# Shaping a nanobody against thiamine-phosphate synthase

Our target was thiamine-phosphate synthase from Chloroflexota, an enzyme of vitamin B1 biosynthesis. The site was a patch of loops and neighbouring helices that mixed hydrophobic and charged side chains.

The target sequence, possibly a single domain: MKIQGIYLIIDPTLTNNRSIFDIASWALSGGVSVIQYRDKISDRSEFLENSFQLKEICDSAEIPFIVNDAVDVALLTNSYGVHLGQSDLPIDYARQILSSDQIVGLSNDGMEQAKESEHKGSDYVAVGAVFPTRSLGKSSRIPVGLKKLEQIVNRMLIPVVAIGGISEDNLYDVRKTGVASACIVSDITLSESPENKVKNLRKIWFDY

The starting binder, a 112-residue nanobody: EVQLVESGGGLVQAGGSLRLSCVASGIGSSLDDMAWYRQPPGNERDWVATIIRSSILYADSVKGRFTVSRDNAKNTLYLQMNSLEPEDTATYYCWDIYDEIWGQGTLVTVSS

Numbering runs sequentially along each chain, without an antibody scheme. Every structure and outcome here was predicted by a model, and none was checked at the bench. Each candidate was made from, and compared with, the best design up to then, which we'll call the parent. Mutations were always in the nanobody.

## 1. S54->T and Y98->W

We began in CDR2 and CDR3. S54 hydrogen-bonded to the target's D173, while Y98 lay against its K147, K148 and Q151.

This candidate ranked far worse. The model could not place it reliably, leaving no contacts to interpret and no way to divide the blame. The starting design remained the parent.

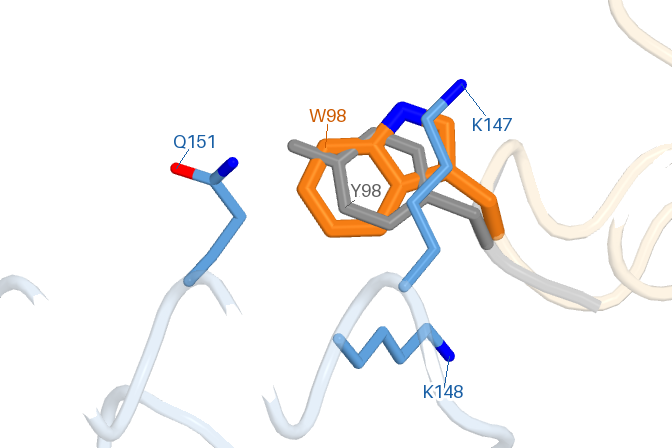
Y98->W beside target K147, K148 and Q151, with the old side chain gray, the new one orange and target residues blue. Here and below, any dashes link polar atoms that lie close in one sampled model; a bond that most other predictions lack is treated as absent in the text.

## 2. S54->L

Next, the serine that bonded to target D173 was changed on its own, to leucine.

The modelled interaction got weaker, and the mutation was dropped. Leucine only grazed D173, and the binder's R53 lost its salt bridge to target E150. A hydrocarbon side chain was probably a poor neighbour for that carboxylate.

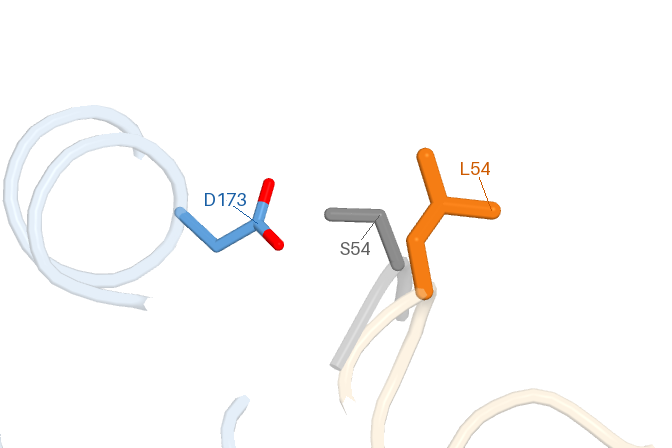
S54->L beside target D173.

## 3. S30->D and D33->E

Now to CDR1. S30 hydrogen-bonded to target K147. D33 rested on target G145 and accepted hydrogen bonds from the backbone of L146 and K147.

Predicted affinity rose, and this became the parent. D30 formed a salt bridge with K147, while E33 kept the backbone bonds and extended its packing to L146 and K147. The binder's D32 also reached K147, and D60 paired with target R134, although the R53 bridge to E150 and an S54 bond to D173 were lost. Charge pairing and glutamate's longer reach were both plausible causes.

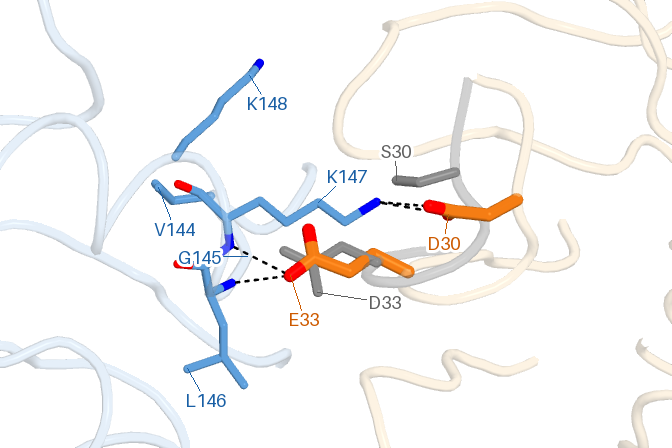
D33->E and S30->D along target residues V144 to K148.

## 4. L57->H

In CDR2, L57 sat against the target's P132.

Histidine brought a predicted gain and was carried forward. It kept the proline contact, while the binder's I52 reached target P143 and S55 hydrogen-bonded to N170. In CDR3, I97 and E100 loosened their packing against P143 and K148, respectively. A flat, partly polar ring may have seated CDR2 better.

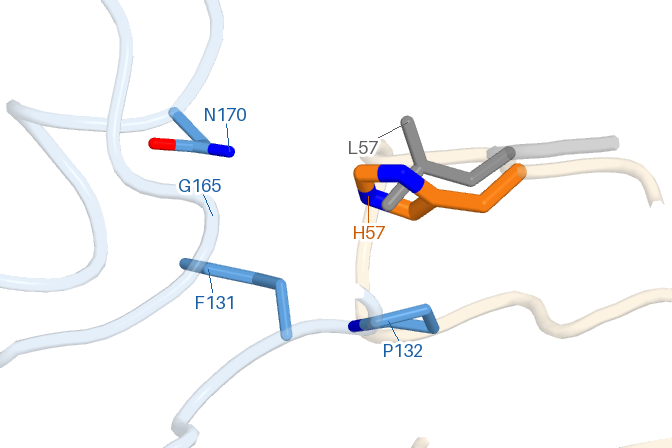
L57->H near target F131, P132, G165 and N170.

## 5. R53->Y and I97->R

In this parent, CDR2's R53 touched target L146 and formed a salt bridge with D173, though it lay near the positive K176. CDR3's I97 only brushed P143, V144 and K148.

The result was a large predicted loss, so the parent stayed. Y53 lay against L146 and K147. R97 touched I142 and bonded to the P143 backbone, but brought its charge close to K148. That repulsion was a likely cost, as was the missing R53 salt bridge.

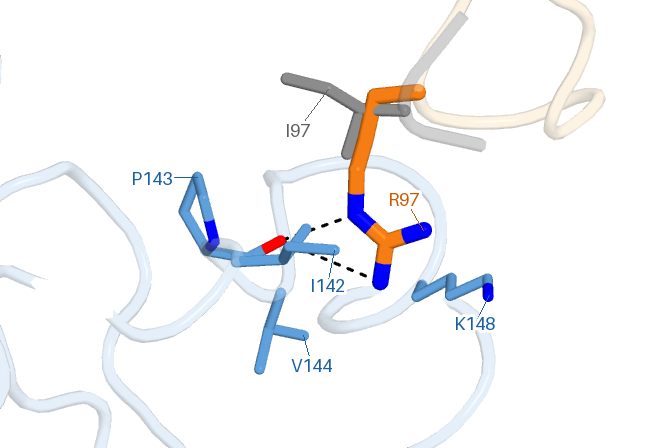
I97->R among target I142, P143, V144 and K148.

## 6. T50->V and Y98->F

Here each mutation removed a hydroxyl. T50, in CDR2, touched target P132. Y98 lay along K147, K148 and Q151, hydrogen-bonding to the glutamine.

The candidate ranked better and took over as parent. V50 and F98 kept the same packing partners, though the bond to Q151 was gone. Elsewhere, S54 regained its bond to D173 and I97 settled back onto P143. The proline ring and the lysines' hydrocarbon stems may have preferred nonpolar neighbours, but this pair could not tell us which mutation mattered.

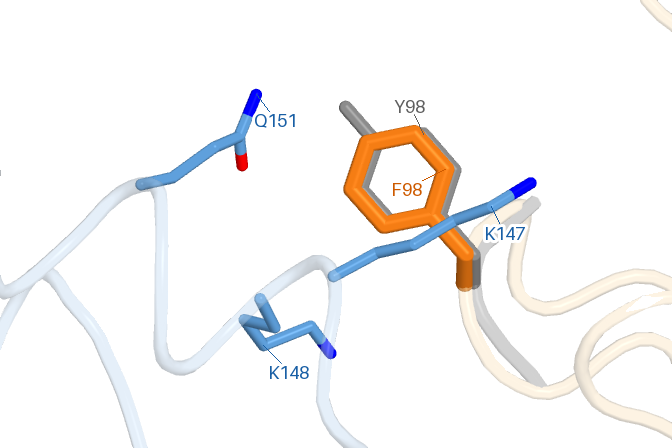
Y98->F against target K147, K148 and Q151.

## 7. I52->Y and I97->F

Then two isoleucines became aromatic. CDR2's I52 nestled among target F131, P143 and L146, and I97 also touched P143.

Predicted affinity fell sharply, and neither mutation was kept. Y52 traded P143 for P132, while F97 stayed on P143. The binder's S55 and H57 both lost contact with F131, and R53 came away from D173. The added bulk may have pushed CDR2 out of position.

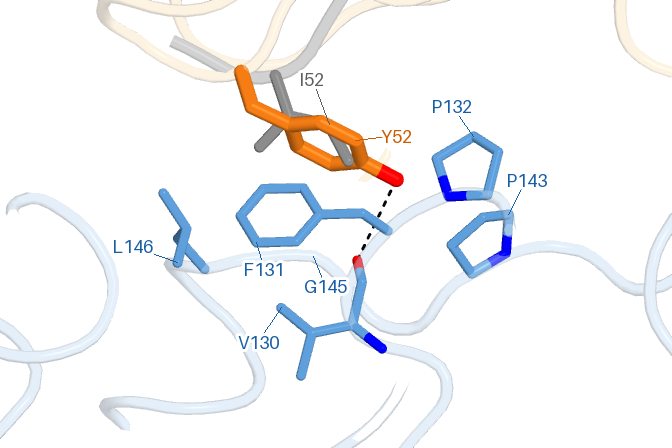
I52->Y amid target F131, P132, P143 and L146.

## 8. R53->Y and H57->N

Both positions lay in CDR2, with R53 now resting against target L146 and D173, and H57 against F131 and P132.

The ranking hardly moved, and the parent stood. Y53 turned toward L146 and K147, N57 held only P132, and the binder's D32 gained a salt bridge with K147. Either both mutations were tolerated or their effects cancelled.

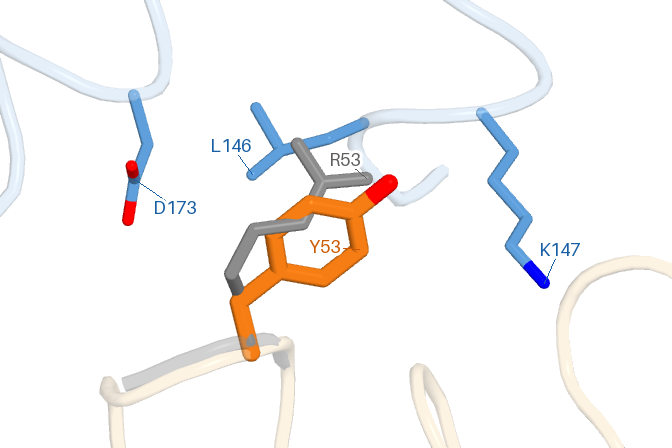
R53->Y near target L146, K147 and D173.

## 9. E33->D

This mutation restored the starting residue. E33 lay across target G145, L146 and K147, bonding to the backbone of the last two.

The modelled interaction weakened, so glutamate stayed. Aspartate kept the backbone bonds but lost the packing against L146. With the charge unchanged, the extra methylene was the likely advantage, which suggested that E33 had contributed to candidate 3's predicted gain.

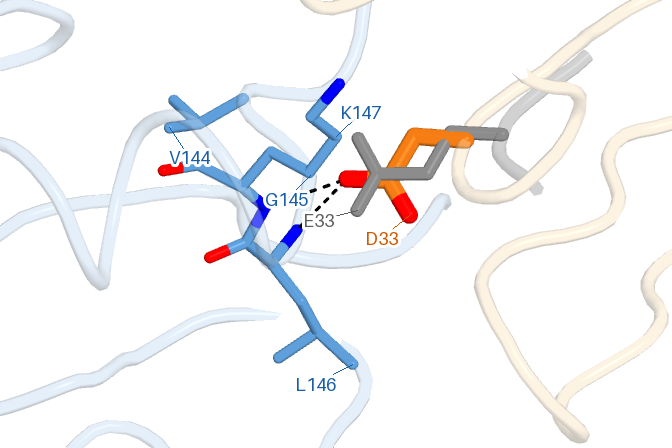
E33->D along target V144, G145, L146 and K147.

## 10. V50->L and F98->L

Leucine went in at two places: for V50, which touched target P132, and for F98, which spanned K147, K148 and Q151.

The pair ranked much worse and was set aside. L50 reached P143 as well as P132, while L98 lost Q151. The binder's R53 shifted from D173 to a salt bridge with E150. Crowding at position 50, reduced coverage at 98, or both could have been responsible.

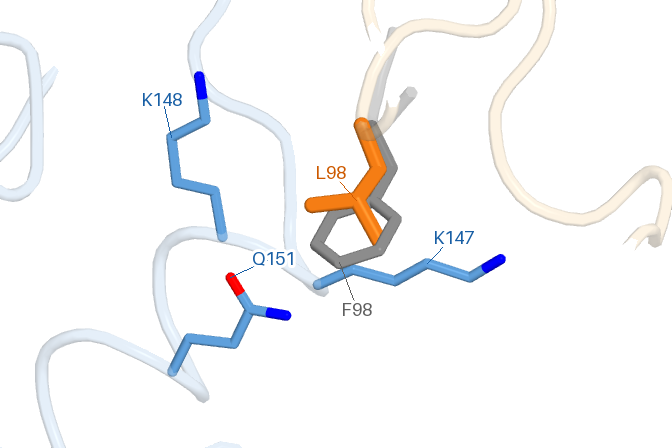
F98->L beside target K147, K148 and Q151.

## 11. R53->A

What about the arginine alone? Its long side chain, lying against target L146 and D173, was cut back to a methyl group.

Predicted affinity was essentially unchanged, and we kept the parent. Alanine scarcely reached either residue, so R53's contacts apparently contributed little in this background.

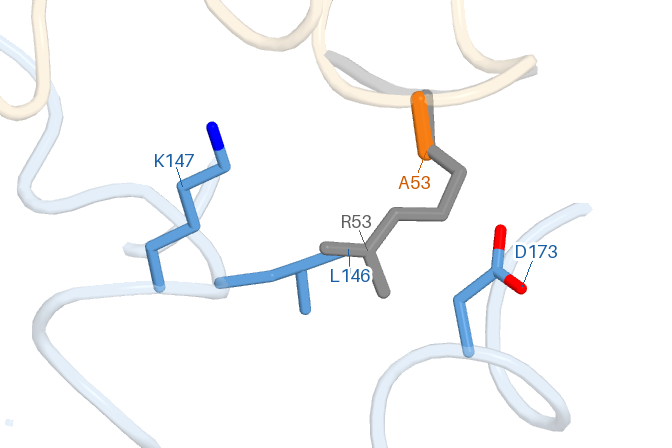
R53->A near target L146, K147 and D173.

## 12. R53->Y and S54->R

These neighbours both met target D173, R53 by packing that also took in L146, and S54 through a hydrogen bond.

There was no clear predicted gain or loss, and the parent remained. Y53 again lay against L146 and K147, while R54 formed a salt bridge with D173. Set beside the earlier leucine, this suggested that position 54 could accommodate a long side chain if it offered the aspartate a polar partner.

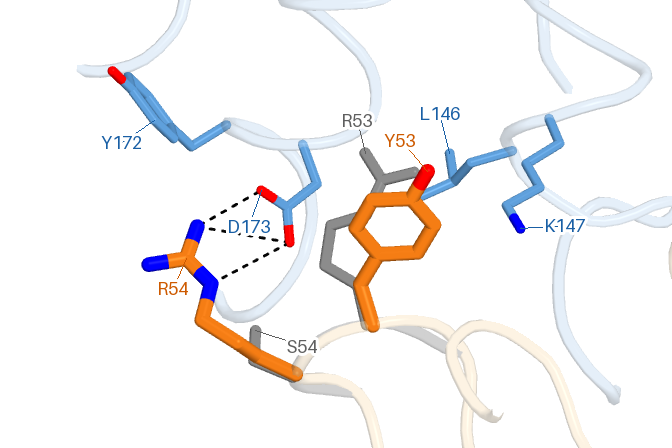
R53->Y and S54->R near target L146, K147, Y172 and D173.

## 13. R53->M

Methionine came next, a long but uncharged replacement for the arginine against target L146 and D173.

It ranked level with the parent and was not adopted. M53 touched L146 and K147, and the binder's D32 paired with K147. Neither the charge nor the size of residue 53 seemed to matter much.

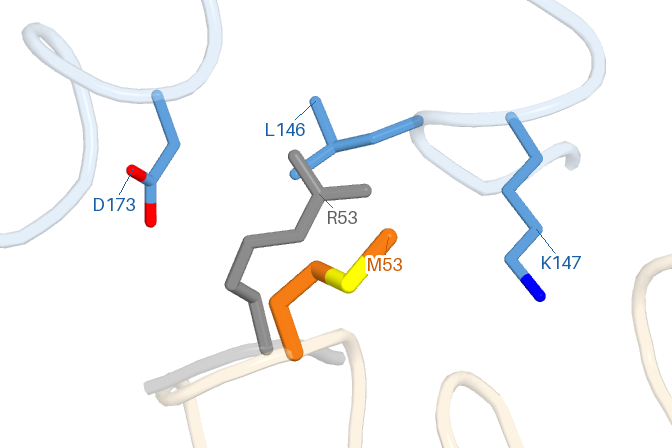
R53->M beside target L146, K147 and D173.

## 14. H57->V and I97->F

In the parent, H57 covered target F131 and P132, and I97 touched P143.

This combination gave a predicted loss and was discarded. V57 held only P132. F97 added I142, but the adjacent F98 lost target K148. Asparagine at 57 had also given up F131, with no net penalty in candidate 8, so suspicion leaned toward the bulky F97, although it was never tried alone.

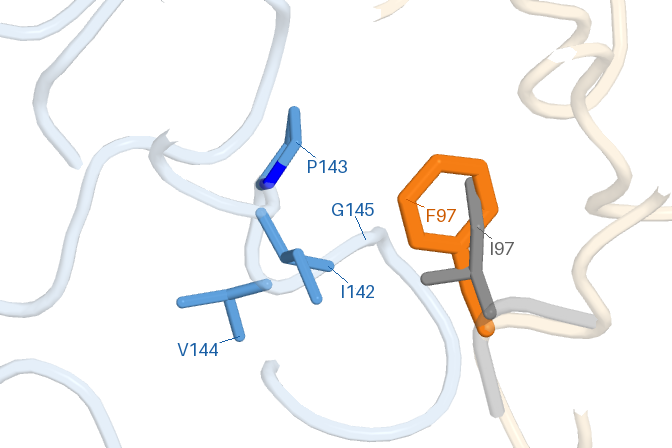
I97->F beside target I142, P143, V144 and G145.

## 15. D30->G and F98->I

Both of these residues met target K147. D30 formed a salt bridge with it, and F98 lay along it, K148 and Q151.

Predicted affinity held about steady, and the parent was retained. G30 made no lasting contact and I98 touched only K147, while the backbone of the binder's I97 gained a hydrogen bond to K148. The contacts did not readily explain such tolerance, but neither the salt bridge nor the ring appeared indispensable.

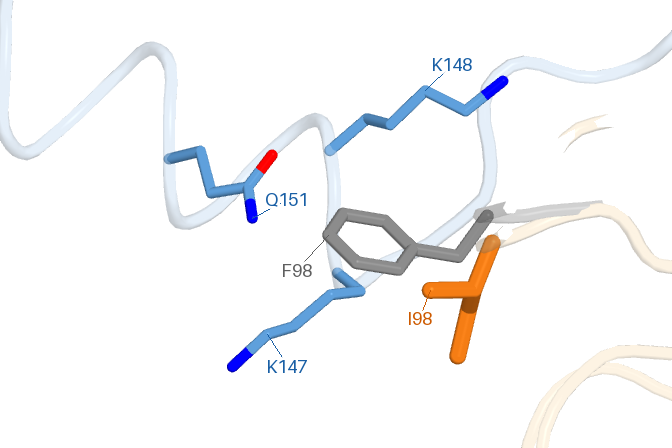
F98->I near target K147, K148 and Q151.

## 16. E33->W and R53->Y

Two charged residues became aromatic: E33, which bonded to the target backbone at L146 and K147, and R53, which touched L146 and D173.

The candidate ranked far below the parent and was dropped. No dependable binding geometry emerged. Because Y53 had been tolerated in candidates 8 and 12, tryptophan was the likelier cause, being bulky and unable to accept those backbone hydrogen bonds.

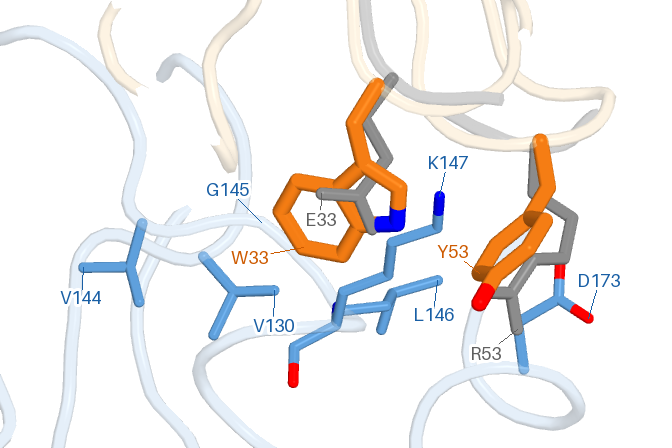
E33->W and R53->Y laid onto the parent's pose, near target V130, V144 to K147, and D173.

## 17. E33->D and F98->Y

Here two starting residues returned together, replacing E33 on target G145 to K147 and F98 on K147, K148 and Q151.

The modelled interaction became much weaker, and the parent stayed. D33 kept its backbone bonds but packed only against G145, and the binder's D32 lost K147. Y98 touched the same residues as phenylalanine. The predicted loss exceeded that of E33->D alone, suggesting that the hydroxyl carried a cost of its own in this setting.

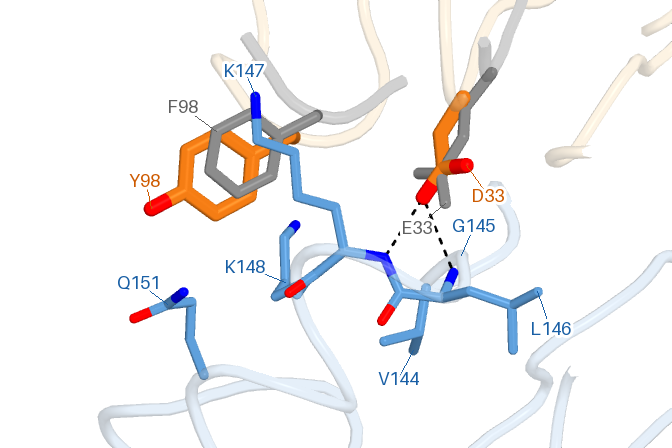
E33->D and F98->Y near target V144 to K148, and Q151.

## What the predictions favored

The best design was candidate 6, carrying S30->D, D33->E, T50->V, L57->H and Y98->F. It ranked far better than the start, with a confidently modelled interface.

Its sequence: EVQLVESGGGLVQAGGSLRLSCVASGIGSDLDEMAWYRQPPGNERDWVAVIIRSSIHYADSVKGRFTVSRDNAKNTLYLQMNSLEPEDTATYYCWDIFDEIWGQGTLVTVSS

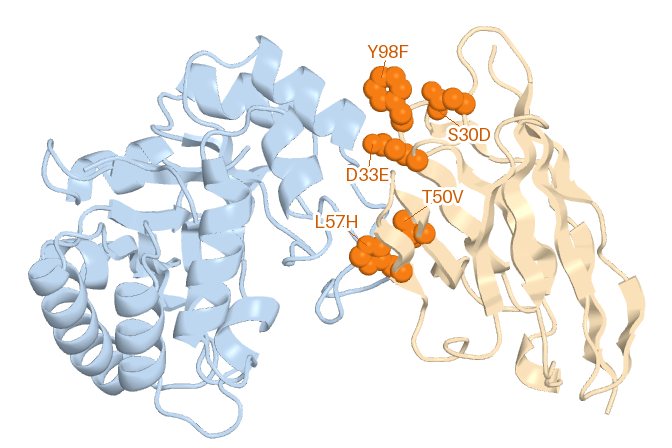
The final complex, with the target pale blue, the binder pale orange and side chains that differ from the start as orange spheres.

So what did this target want? The clearest predicted preference was for glutamate at binder position 33, long enough to lie across the target's G145 to K147 while bonding to its backbone.

The target's F131, P132, I142 and P143 offered a hydrophobic surface. The favored design met it with compact V50, I52 and I97, flanked by Y37, W47, W95 and H57, with histidine preferred over leucine. Along the target's lysines, phenylalanine at 98 was favored over tyrosine, although isoleucine was tolerated alongside G30.

Around the edges, the predictions favored a polar residue at 54 for target D173, and the best design also paired S55 with N170. Its D30 and E100 complemented K147 and K148, though D30 appeared replaceable and E100 was never varied. Position 53 was permissive.

The things to avoid were aspartate or tryptophan at 33, leucine at 54, extra bulk at 50, 52 or 97, and positive charge beside target K148. Of these, only D33 and L54 were tried alone, so the other warnings rested on paired mutations.